# Side-chain requirements of a minibinder against an SMI1/KNR4 family protein

A protein surface that mixes carboxylates, exposed backbone and scattered rings poses an awkward chemical problem. A binder has to cover the nonpolar patches while supplying partners for the polar groups that it shields from water. The target here, an SMI1/KNR4 family protein from Gammaproteobacteria, presents such a surface to a minibinder of 69 residues. No binding measurements enter this account; all structures and effects are predicted.

Target sequence: MNTDYLLNIITAPVADDYFPEQFIEECNNFKNINYFKYSIPESESLLRFKHVIPEQWHRWFETYIQLNKDGQFPSLWPFTQEAIAFDFRQQLDDFNSDTELFALGSDPSGDWFVMTQNSGSMVYLCDQYAHNLYDGWKDPNHLLAWACRSALADENNLTKEAVLNYWTTRNEKADQATIERIADNLN

Starting binder sequence: KRLRFSWRNLRMIERREIDGAIIVVFQSGNVVFVNIFSPRFFKVLPFEKEDYDRERAFALVREIIRRRQ

Structure prediction before any mutation:
């Protein structure tokens, strides 16, 4: 495997049009596709969430579901495909009936990736016990890039130092928050 | 304080269906996370790896599913 090629992918910009083409191309570099067996349900869960998710992101999610069903890429969230197939609204409603949250998925430790009407484009983590929102990605594209590039870096045993050094010298590159969150997952 | 996953050596070590719920077990370093995706609820049970006993964990999973149907 060409280390410079992978470092170039991991440190690349996350443009407004990152999804679908750039994301799909990056995912083609995985050795073990099982990390990403995940699908967003086409189901009533997505329809129910349209009044929660800002309108500017509706087409993005519709495209994601269609391309995933067509097998154009492995599942978005490397955590579980089951998290999206399940409607978390009932459990979230028990926490705060006045707060409308749309869960994109969950991490293996059980926190949800969520959007709200008030988040604009931001995607947050939601603690499964306290239900407080923390850590944010600028938008669904940045969440995708973080998940994909973190998995690529780990699968290929790239180090924090290697990623940050390559990023520092690069002219066109990912924003600092994105690269730091990828690097924080590495040795 | 709450156990959290790490991408470092993260893997799914088991996936199965029990009474209509999907159970996914992840290992991340020295922590095992048992995820329960029931039609009515989502819950994660974290264990230190040295304390993880699969049979005991799955007995607890079945009890949780039965109670929360």
């Amino acid at each position: 495997m060409n280390t410079d090629y992978l470092l170039n992918i991991i440190t690349a910009p996350v443009a407004d049009d990152y999804f679908p083409e750039q994301f799909i191309e990056e995912c083609n570099n995985f050795k073990n596709i099982n990390y990403f067996k995940y699908s967003i349900p086409e189901s009533e869960s997505l329809l129910r969430f349209k009044h929660v998710i800002p309108e500017q992101w509706h087409r993005w999610f519709e495209t994601y579901i269609q391309l995933n069903k067509d097998g154009q890429f492995p599942s978005l969230w490397p955590f579980t495909q089951e998290a999206i197939a399940f409607d978390f609204r009932q459990q979230l409603d028990d926490f705060n009936s006045d707060t409308e949250l749309f869960a994109l998925g969950s991490d293996p430790s059980g926190d949800w990736f969520v959007m709200t009407q008030n988040s604009g484009s931001m995607v947050y983590l939601c603690d499964q016990y306290a239900h407080n929102l923390y850590d944010g990605w600028k938008d669904p594209n940045h969440l995708l890039a973080w998940a994909c590039r973190s998995a690529l870096a780990d699968e290929n045993n790239l180090t924090k130092e290697a990623v940050l050094n390559y990023w520092t010298t690069r002219n066109e590159k990912a924003d600092q928050a994105t690269i730091e969150r990828i690097a924080d997952n590495l040795n | 304080k709450r156990l959290r996953f790490s991408w470092r050596n993260l893997r799914m070590i088991e996936r199965r269906e029990i009474d209509g719920a999907i159970i996914v077990v992840f290992q991340s370093g020295n922590v095992v996370f048992v995820n329960i995706f029931s039609p009515r609820f989502f819950k994660v049970l974290p264990f230190e790896k040295e304390d993880y006993d699969r049979e005991r964990a799955f007995a607890l999973v079945r009890e949780i599913i039965r109670r929360r149907q």

In the starting model, binder residues F5, L10, F26 and F33 gather around P108 in a target loop, and binder N35 hydrogen bonds to that proline's backbone. On the binder's fourth strand, F42 lies against target S106, G110 and W112, and V44 against target S109 and G110. In the binder's N-terminal loop, R2 and R4 form salt bridges with target D111 and D127, while W7 rests on target S150, A151 and N185. All replacements are in the binder, and each variant is made from the best design so far.

## The fourth strand and the loop before it

Against the starting design, the variant combining F26L, R40K, F42H and D53E likely loses on binding. It has no reliable modelled placement, so only the old contacts can be interpreted. F26L removes a ring from target P108, and F42H puts a smaller, more polar ring at the position facing target W112. Binder R40 only grazes target F86 and binder D53 has no steady contact, which makes the phenylalanines the more plausible source of the loss. The starting design is retained.

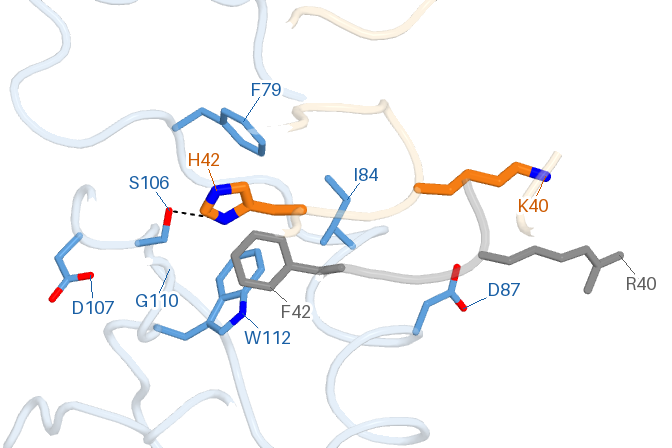
Binder replacements F42H and R40K near target D87, S106, G110 and W112, with old side chains in gray, new ones in orange and target residues in blue. These views use one predicted model apiece and draw its polar contacts as dashes; the text goes by what most predictions agree on, which may be fewer bonds.

After R40G and P46G, predicted binding of the target improves greatly. Neither old residue contributes much: R40, in a loop, brushes target F86, and P46, on the fourth strand, brushes target Y129. The new G40 forms a backbone-to-backbone hydrogen bond with target D87, while G46 makes no lasting contact. The binder also shifts, so that its W7 hydrogen bonds to target N185, its L10 meets target W77 and its I22 meets target F86. The conformational freedom of glycine may permit this reseating, although the two replacements cannot be separated. Both are carried forward.

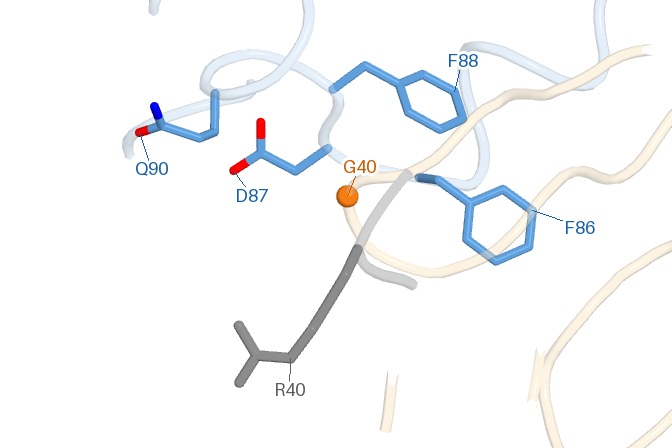
Binder replacement R40G beside target F86, D87, F88 and Q90.

## The N-terminal loop and the adjoining sheet

There is reason to expect that F5Q with N9L makes binding to the target much weaker. Binder F5 ordinarily covers target D107, P108 and S109, and binder N9 lightly touches target D154. The variant cannot be positioned with confidence. A flexible, polar glutamine is probably a poor substitute for a flat ring against proline, and leucine offers no hydrogen-bonding side chain to the nearby aspartate. Neither replacement is kept.

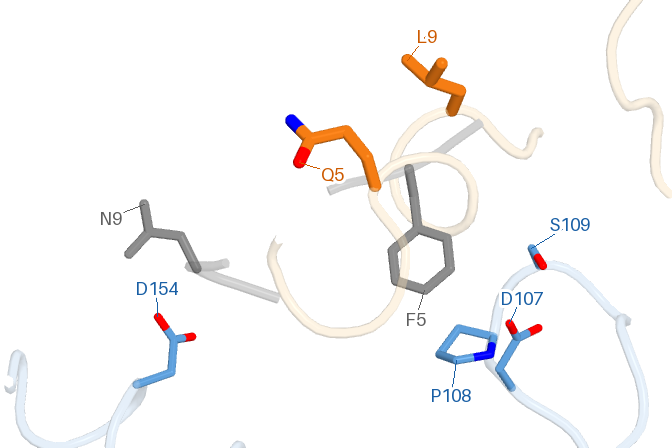
Binder replacements F5Q and N9L with target D107, P108, S109 and D154.

Against the best design so far, S6K with M12I likely wins on binding. In the binder's loop, K6 just reaches target N185, whereas S6 has no steady contact. On the first strand, I12 gives up the methionine's contact with target F36. Elsewhere, binder R2 regains a hydrogen bond to the backbone of target S109, and binder R4 regains its salt bridge with target D127. Binder F5 exchanges packing on target S109 for a backbone hydrogen bond, and binder W7 loses a hydrogen bond to target N185. The benefit may therefore be indirect, arising from how the loop settles. Both replacements are carried forward.

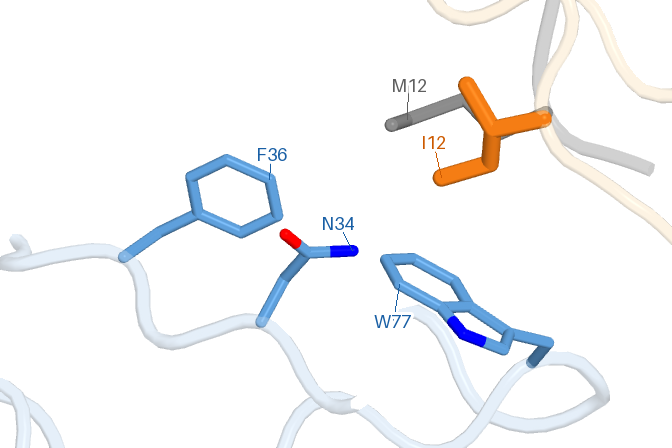
Binder replacement M12I near target N34, F36 and W77.

Predicted binding deteriorates sharply after N9T and G40K. Binder N9 now hydrogen bonds through its backbone to target D154, and binder G40 sits lightly against target D87, F88 and Q91. No dependable complex emerges for the variant. Threonine branches close to the main chain and lysine lacks the freedom of glycine, so either could disturb the shape of its loop. The pair is discarded.

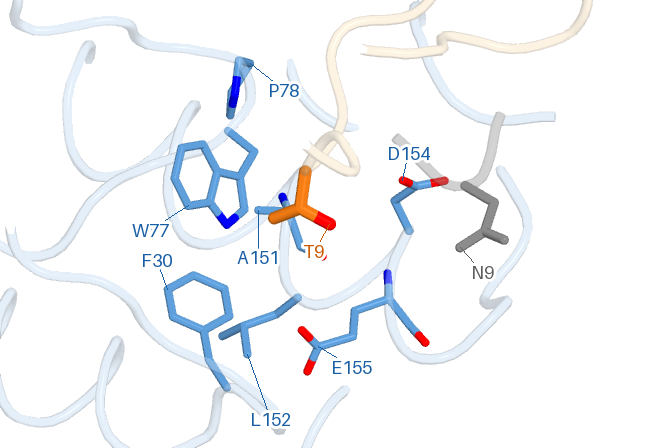
Binder replacement N9T, laid onto the earlier design's pose, near target W77, A151, D154 and E155.

Together, F5Y, L10H, F33V and F42H are expected to make binding much weaker. The first three positions surround target P108, and the fourth faces target F88, S106, G110 and W112. The variant adds polarity at binder positions 5, 10 and 42 and removes the ring at position 33. Its placement is unresolved, but poorer nonpolar contact at both patches is a reasonable inference. None of the four is kept.

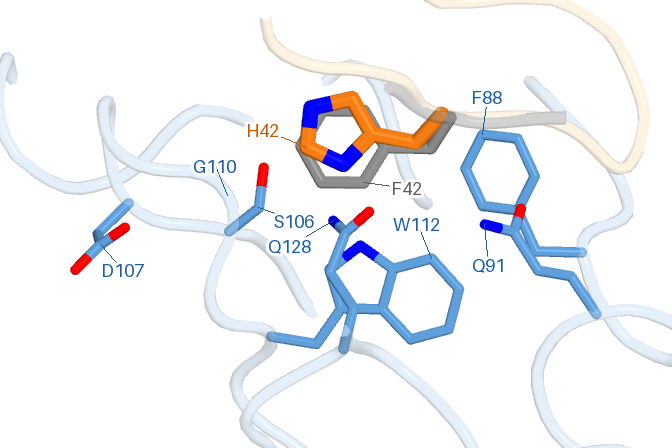
Binder replacement F42H, laid onto the earlier design's pose, among target F88, Q91, S106, G110 and W112.

Compared with the best design so far, the combination of R8Y, V24Y, S38I and F41S likely loses on binding. Binder Y8 still lies against target N187 but lacks the arginine's hydrogen bond to the backbone of target N185. On the second strand, binder Y24 gains packing against target Y38 and a hydrogen bond to target E82. Binder positions 38 and 41 remain marginal contacts near target F88. The lost bond may outweigh the gains, but the contacts do not clearly explain the result. The variant is set aside.

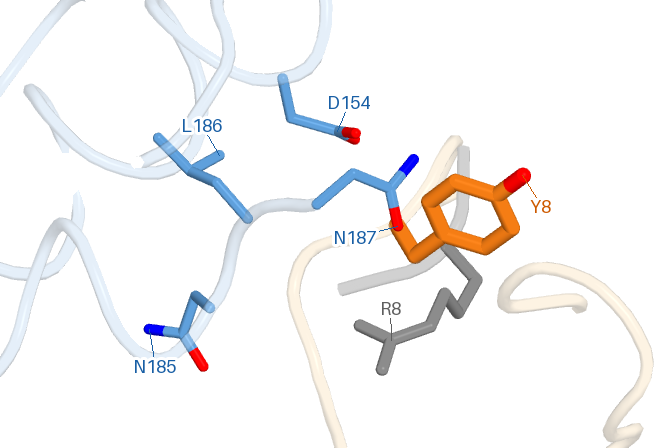
Binder replacement R8Y with target D154, N185, L186 and N187.

## The contacts around target P108, W112 and A151

After L10V and F42R, modelled binding deteriorates. The shorter V10 keeps the backbone hydrogen bond to target D154 but no longer reaches target W77 or P108. Binder R42 retains the backbone bond to target Q91 and the contact with target W112, and adds hydrogen bonds to target S106 and the D107 backbone. It loses the phenylalanine's packing against target F88 and G110, however, and binder F5 loses its bond to target S109. The new polar contacts apparently fail to repay these losses, perhaps because they must displace water to form. Both replacements are dropped.

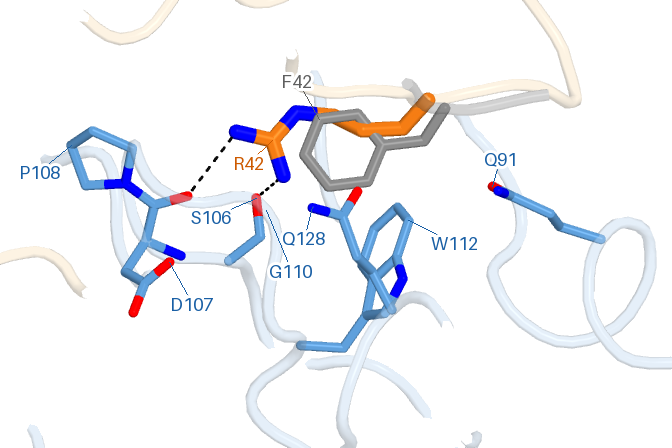
Binder replacement F42R with target Q91, S106, D107, G110 and W112.

There is reason to expect that F5L, W7Q, N9H and F42W together make binding far weaker. Binder W7 normally spreads across target S150, A151, D154 and N185, a helical surface that glutamine is unlikely to cover as well. The variant also removes a ring from target P108, alters a residue bonded to target D154 and enlarges the ring facing target W112. With no trustworthy model of the complex, the loss cannot be apportioned. The best design so far stands.

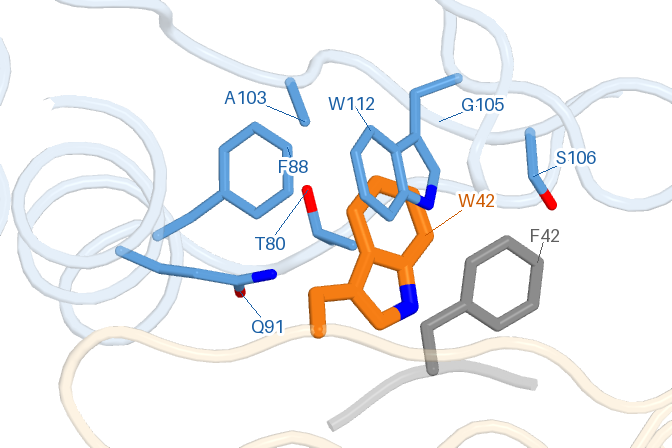
Binder replacement F42W among target F88, Q91, S106 and W112.

Against the best design so far, W7L with F33T likely loses on binding by a wide margin. Leucine is nonpolar but lacks the broad face that tryptophan presents to target S150 and A151. Threonine, on the third strand, is much smaller than the phenylalanine that covers target P108 and S109. The new contacts are uncertain, but reduced aromatic surface is a plausible cause. Neither change is adopted.

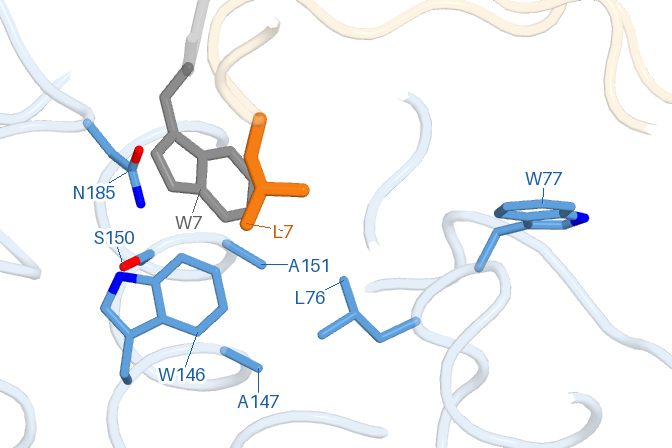
Binder replacement W7L near target A147, S150, A151 and N185.

Predicted binding deteriorates greatly after F26Y and N35H. Binder Y26 leaves target P108 and only skims target Y38, whereas binder H35 preserves the hydrogen bond to the P108 backbone and adds packing there. Further off, binder F5 loses its bond to target S109, and binder R15 and I22 lose their salt bridge and packing, respectively, with target E82. The added hydroxyl or the bulkier histidine may crowd the cluster around the proline and displace its neighbours. Both are rejected.

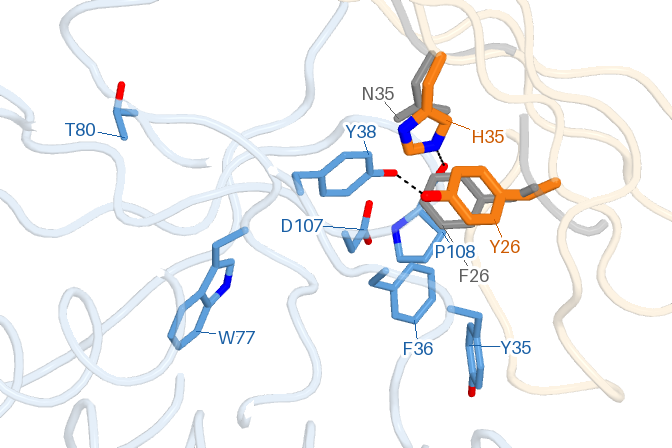
Binder replacements F26Y and N35H with target F36, Y38, W77 and P108.

The set L10A, R15W, F26I and F42W is expected to weaken binding substantially. Binder A10 touches target Y35 in place of W77, P108 and D154. Binder W15 lies against target Y38 but cannot reproduce the arginine's salt bridge with target E82. Binder I26 stays on target P108, and binder W42 keeps the phenylalanine's packing partners while losing the backbone bond to target Q91. Binder W7 also moves from target D154 toward Y35 and A147. The new nonpolar contacts seem unable to make up for the lost leucine packing and polar pairings, and the variant is not kept.

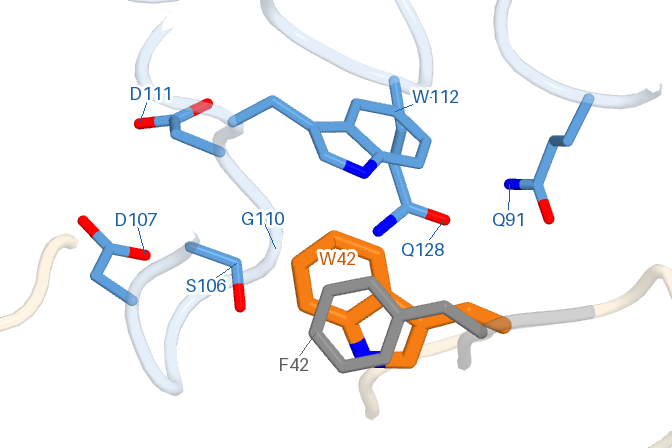
Binder replacement F42W with target Q91, S106, G110, W112 and Q128.

Relative to the best design so far, N9E with F33L likely loses heavily on binding. The variant finds no well-defined position on the target. Glutamate introduces negative charge at a residue whose backbone bonds to target D154, so repulsion is possible, although variants with uncharged residues here also fare badly. Leucine preserves the nonpolar character of binder position 33 but removes the flat face against target P108 and S109. The earlier residues stay.

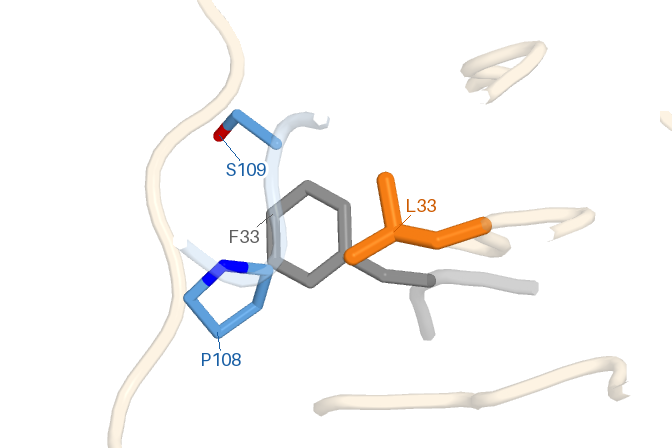
Binder replacement F33L beside target P108 and S109.

## The N-terminus and the flanking strands

After R2Y and F5D, computed binding deteriorates markedly. Binder R2 normally pairs with target D111, bonds to the backbone of target S109 and lies along target Y129; tyrosine cannot supply its charge. F5D exchanges the ring covering target D107 and P108 for a carboxylate. No reliable arrangement is obtained, but both changes make this segment less positive, which probably suits the acidic surface poorly. Neither is retained.

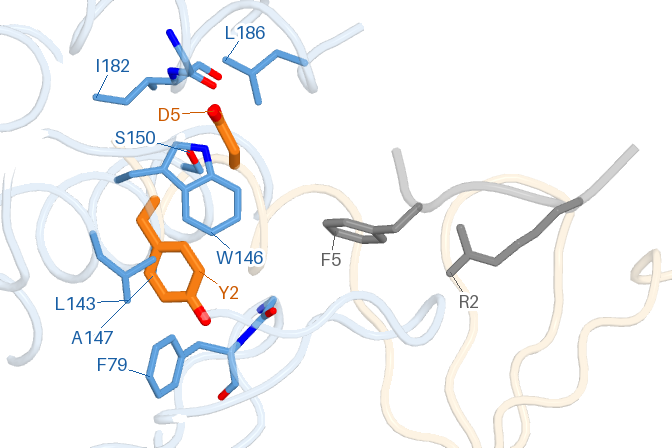
Binder replacements R2Y and F5D, laid onto the earlier design's pose, with target F79, W146, S150, I182 and L186.

There is reason to expect that R16V, V24I, F47Y and A59E together make binding to the target stronger. On the second strand, V24 only grazes target E82, whereas the slightly larger I24 packs against target F36. Binder positions 16, 47 and 59, on the first strand, fourth strand and helix, have no steady target contact before or after. The added nonpolar contact is the visible explanation, but effects of the other replacements on the binder's own fold cannot be excluded. All four are carried forward.

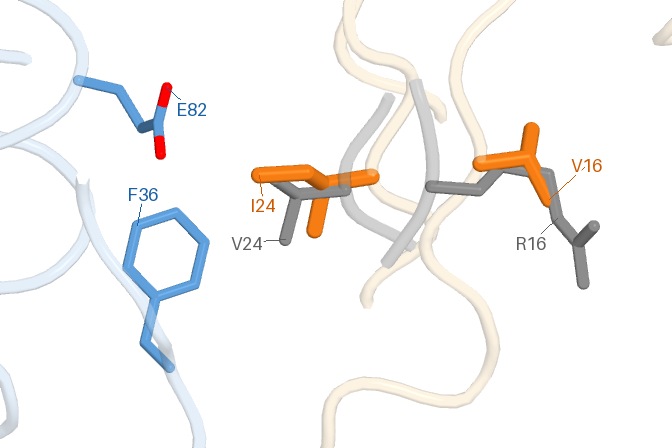
Binder replacements V24I and R16V with target F36 and E82.

Against the best design so far, the variant with L10Y, I12Y, I22K and F41Y likely loses a great deal of binding strength. Before these changes, binder L10, I12 and I22 rest on target P108, F36 and F86, respectively, and binder F41 is peripheral. The variant's own contacts cannot be assigned. Tyrosines may be too bulky for positions 10 and 12, and lysine brings a charge to a nonpolar contact. The set is discarded.

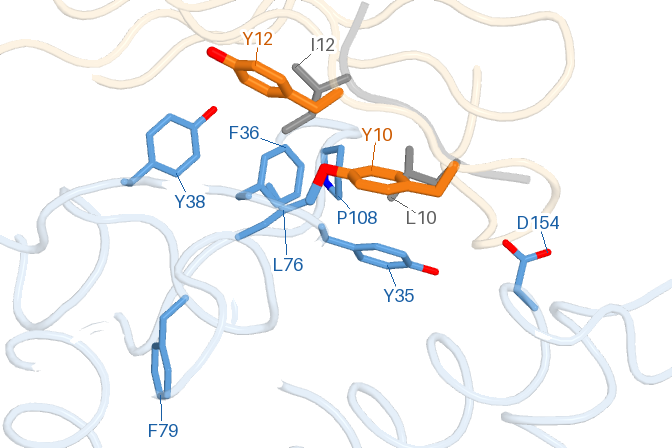
Binder replacements L10Y and I12Y near target Y35, F36, P108 and D154.

Predicted binding deteriorates steeply after F5N and V44Y. Asparagine removes the ring that covers target D107 and P108. Tyrosine is much larger than binder V44, which fits against target S109 and G110 while its backbone bonds to target Y129. The complex is not modelled with confidence, so lost packing at one position and crowding at the other remain inferences. Neither replacement is kept.

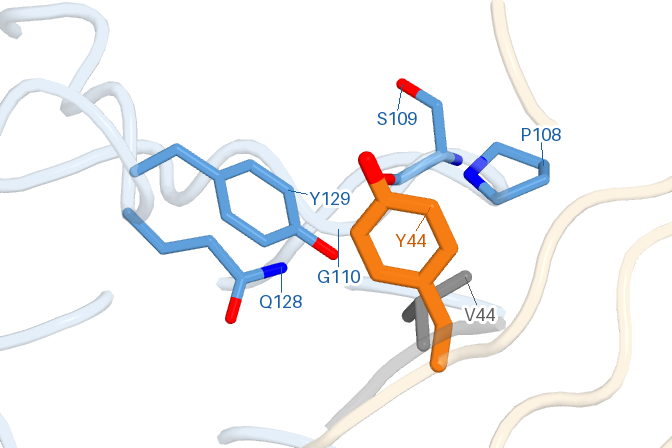
Binder replacement V44Y, laid onto the earlier design's pose, with target S109, G110, Q128 and Y129.

## The interface as a whole

The best design overall carries S6K, M12I, R16V, V24I, R40G, P46G, F47Y and A59E. It is predicted to bind far better than the starting design, and its interface is modelled with confidence.

Final binder sequence: KRLRFKWRNLRIIERVEIDGAIIIVFQSGNVVFVNIFSPGFFKVLGYEKEDYDRERAFELVREIIRRRQ

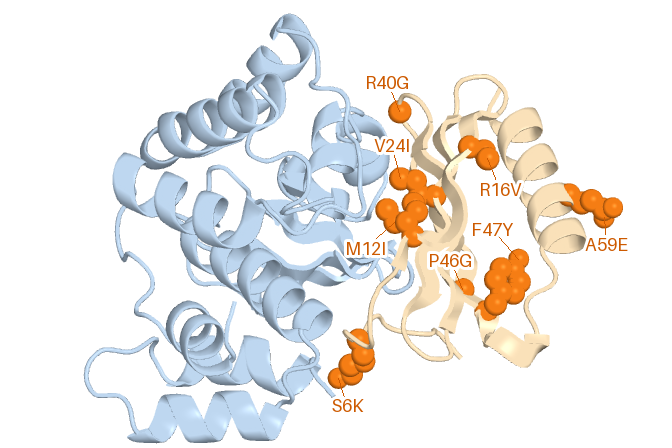
The whole final complex, with the target in pale blue, the binder in pale orange and side chains that differ from the start as orange spheres.

The predictions favor a closely fitted nonpolar cluster around target P108, formed by binder F5, L10, F26 and F33, with binder N35 bonding to the proline's backbone. Nearby, they favor phenylalanine at binder position 42 against target F88 and W112, a compact valine at 44, and tryptophan at 7 across target S150 and A151. Isoleucines at binder positions 12, 22 and 24 cover target F36 and F86.

The favored polar contacts pair binder R2 and R4 with target D111, R4 also with target D127, R11 with target E155 and R15 with target E82. Asparagine at binder position 9 and glycines at 40 and 46 appear to support a suitable backbone shape. Because every variant combines replacements, these individual assignments remain inferences. Taken together, the predictions argue against shrinking, enlarging or adding polarity to the central nonpolar residues, placing acids in the N-terminal loop, and trading established salt bridges or backbone hydrogen bonds for extra bulk.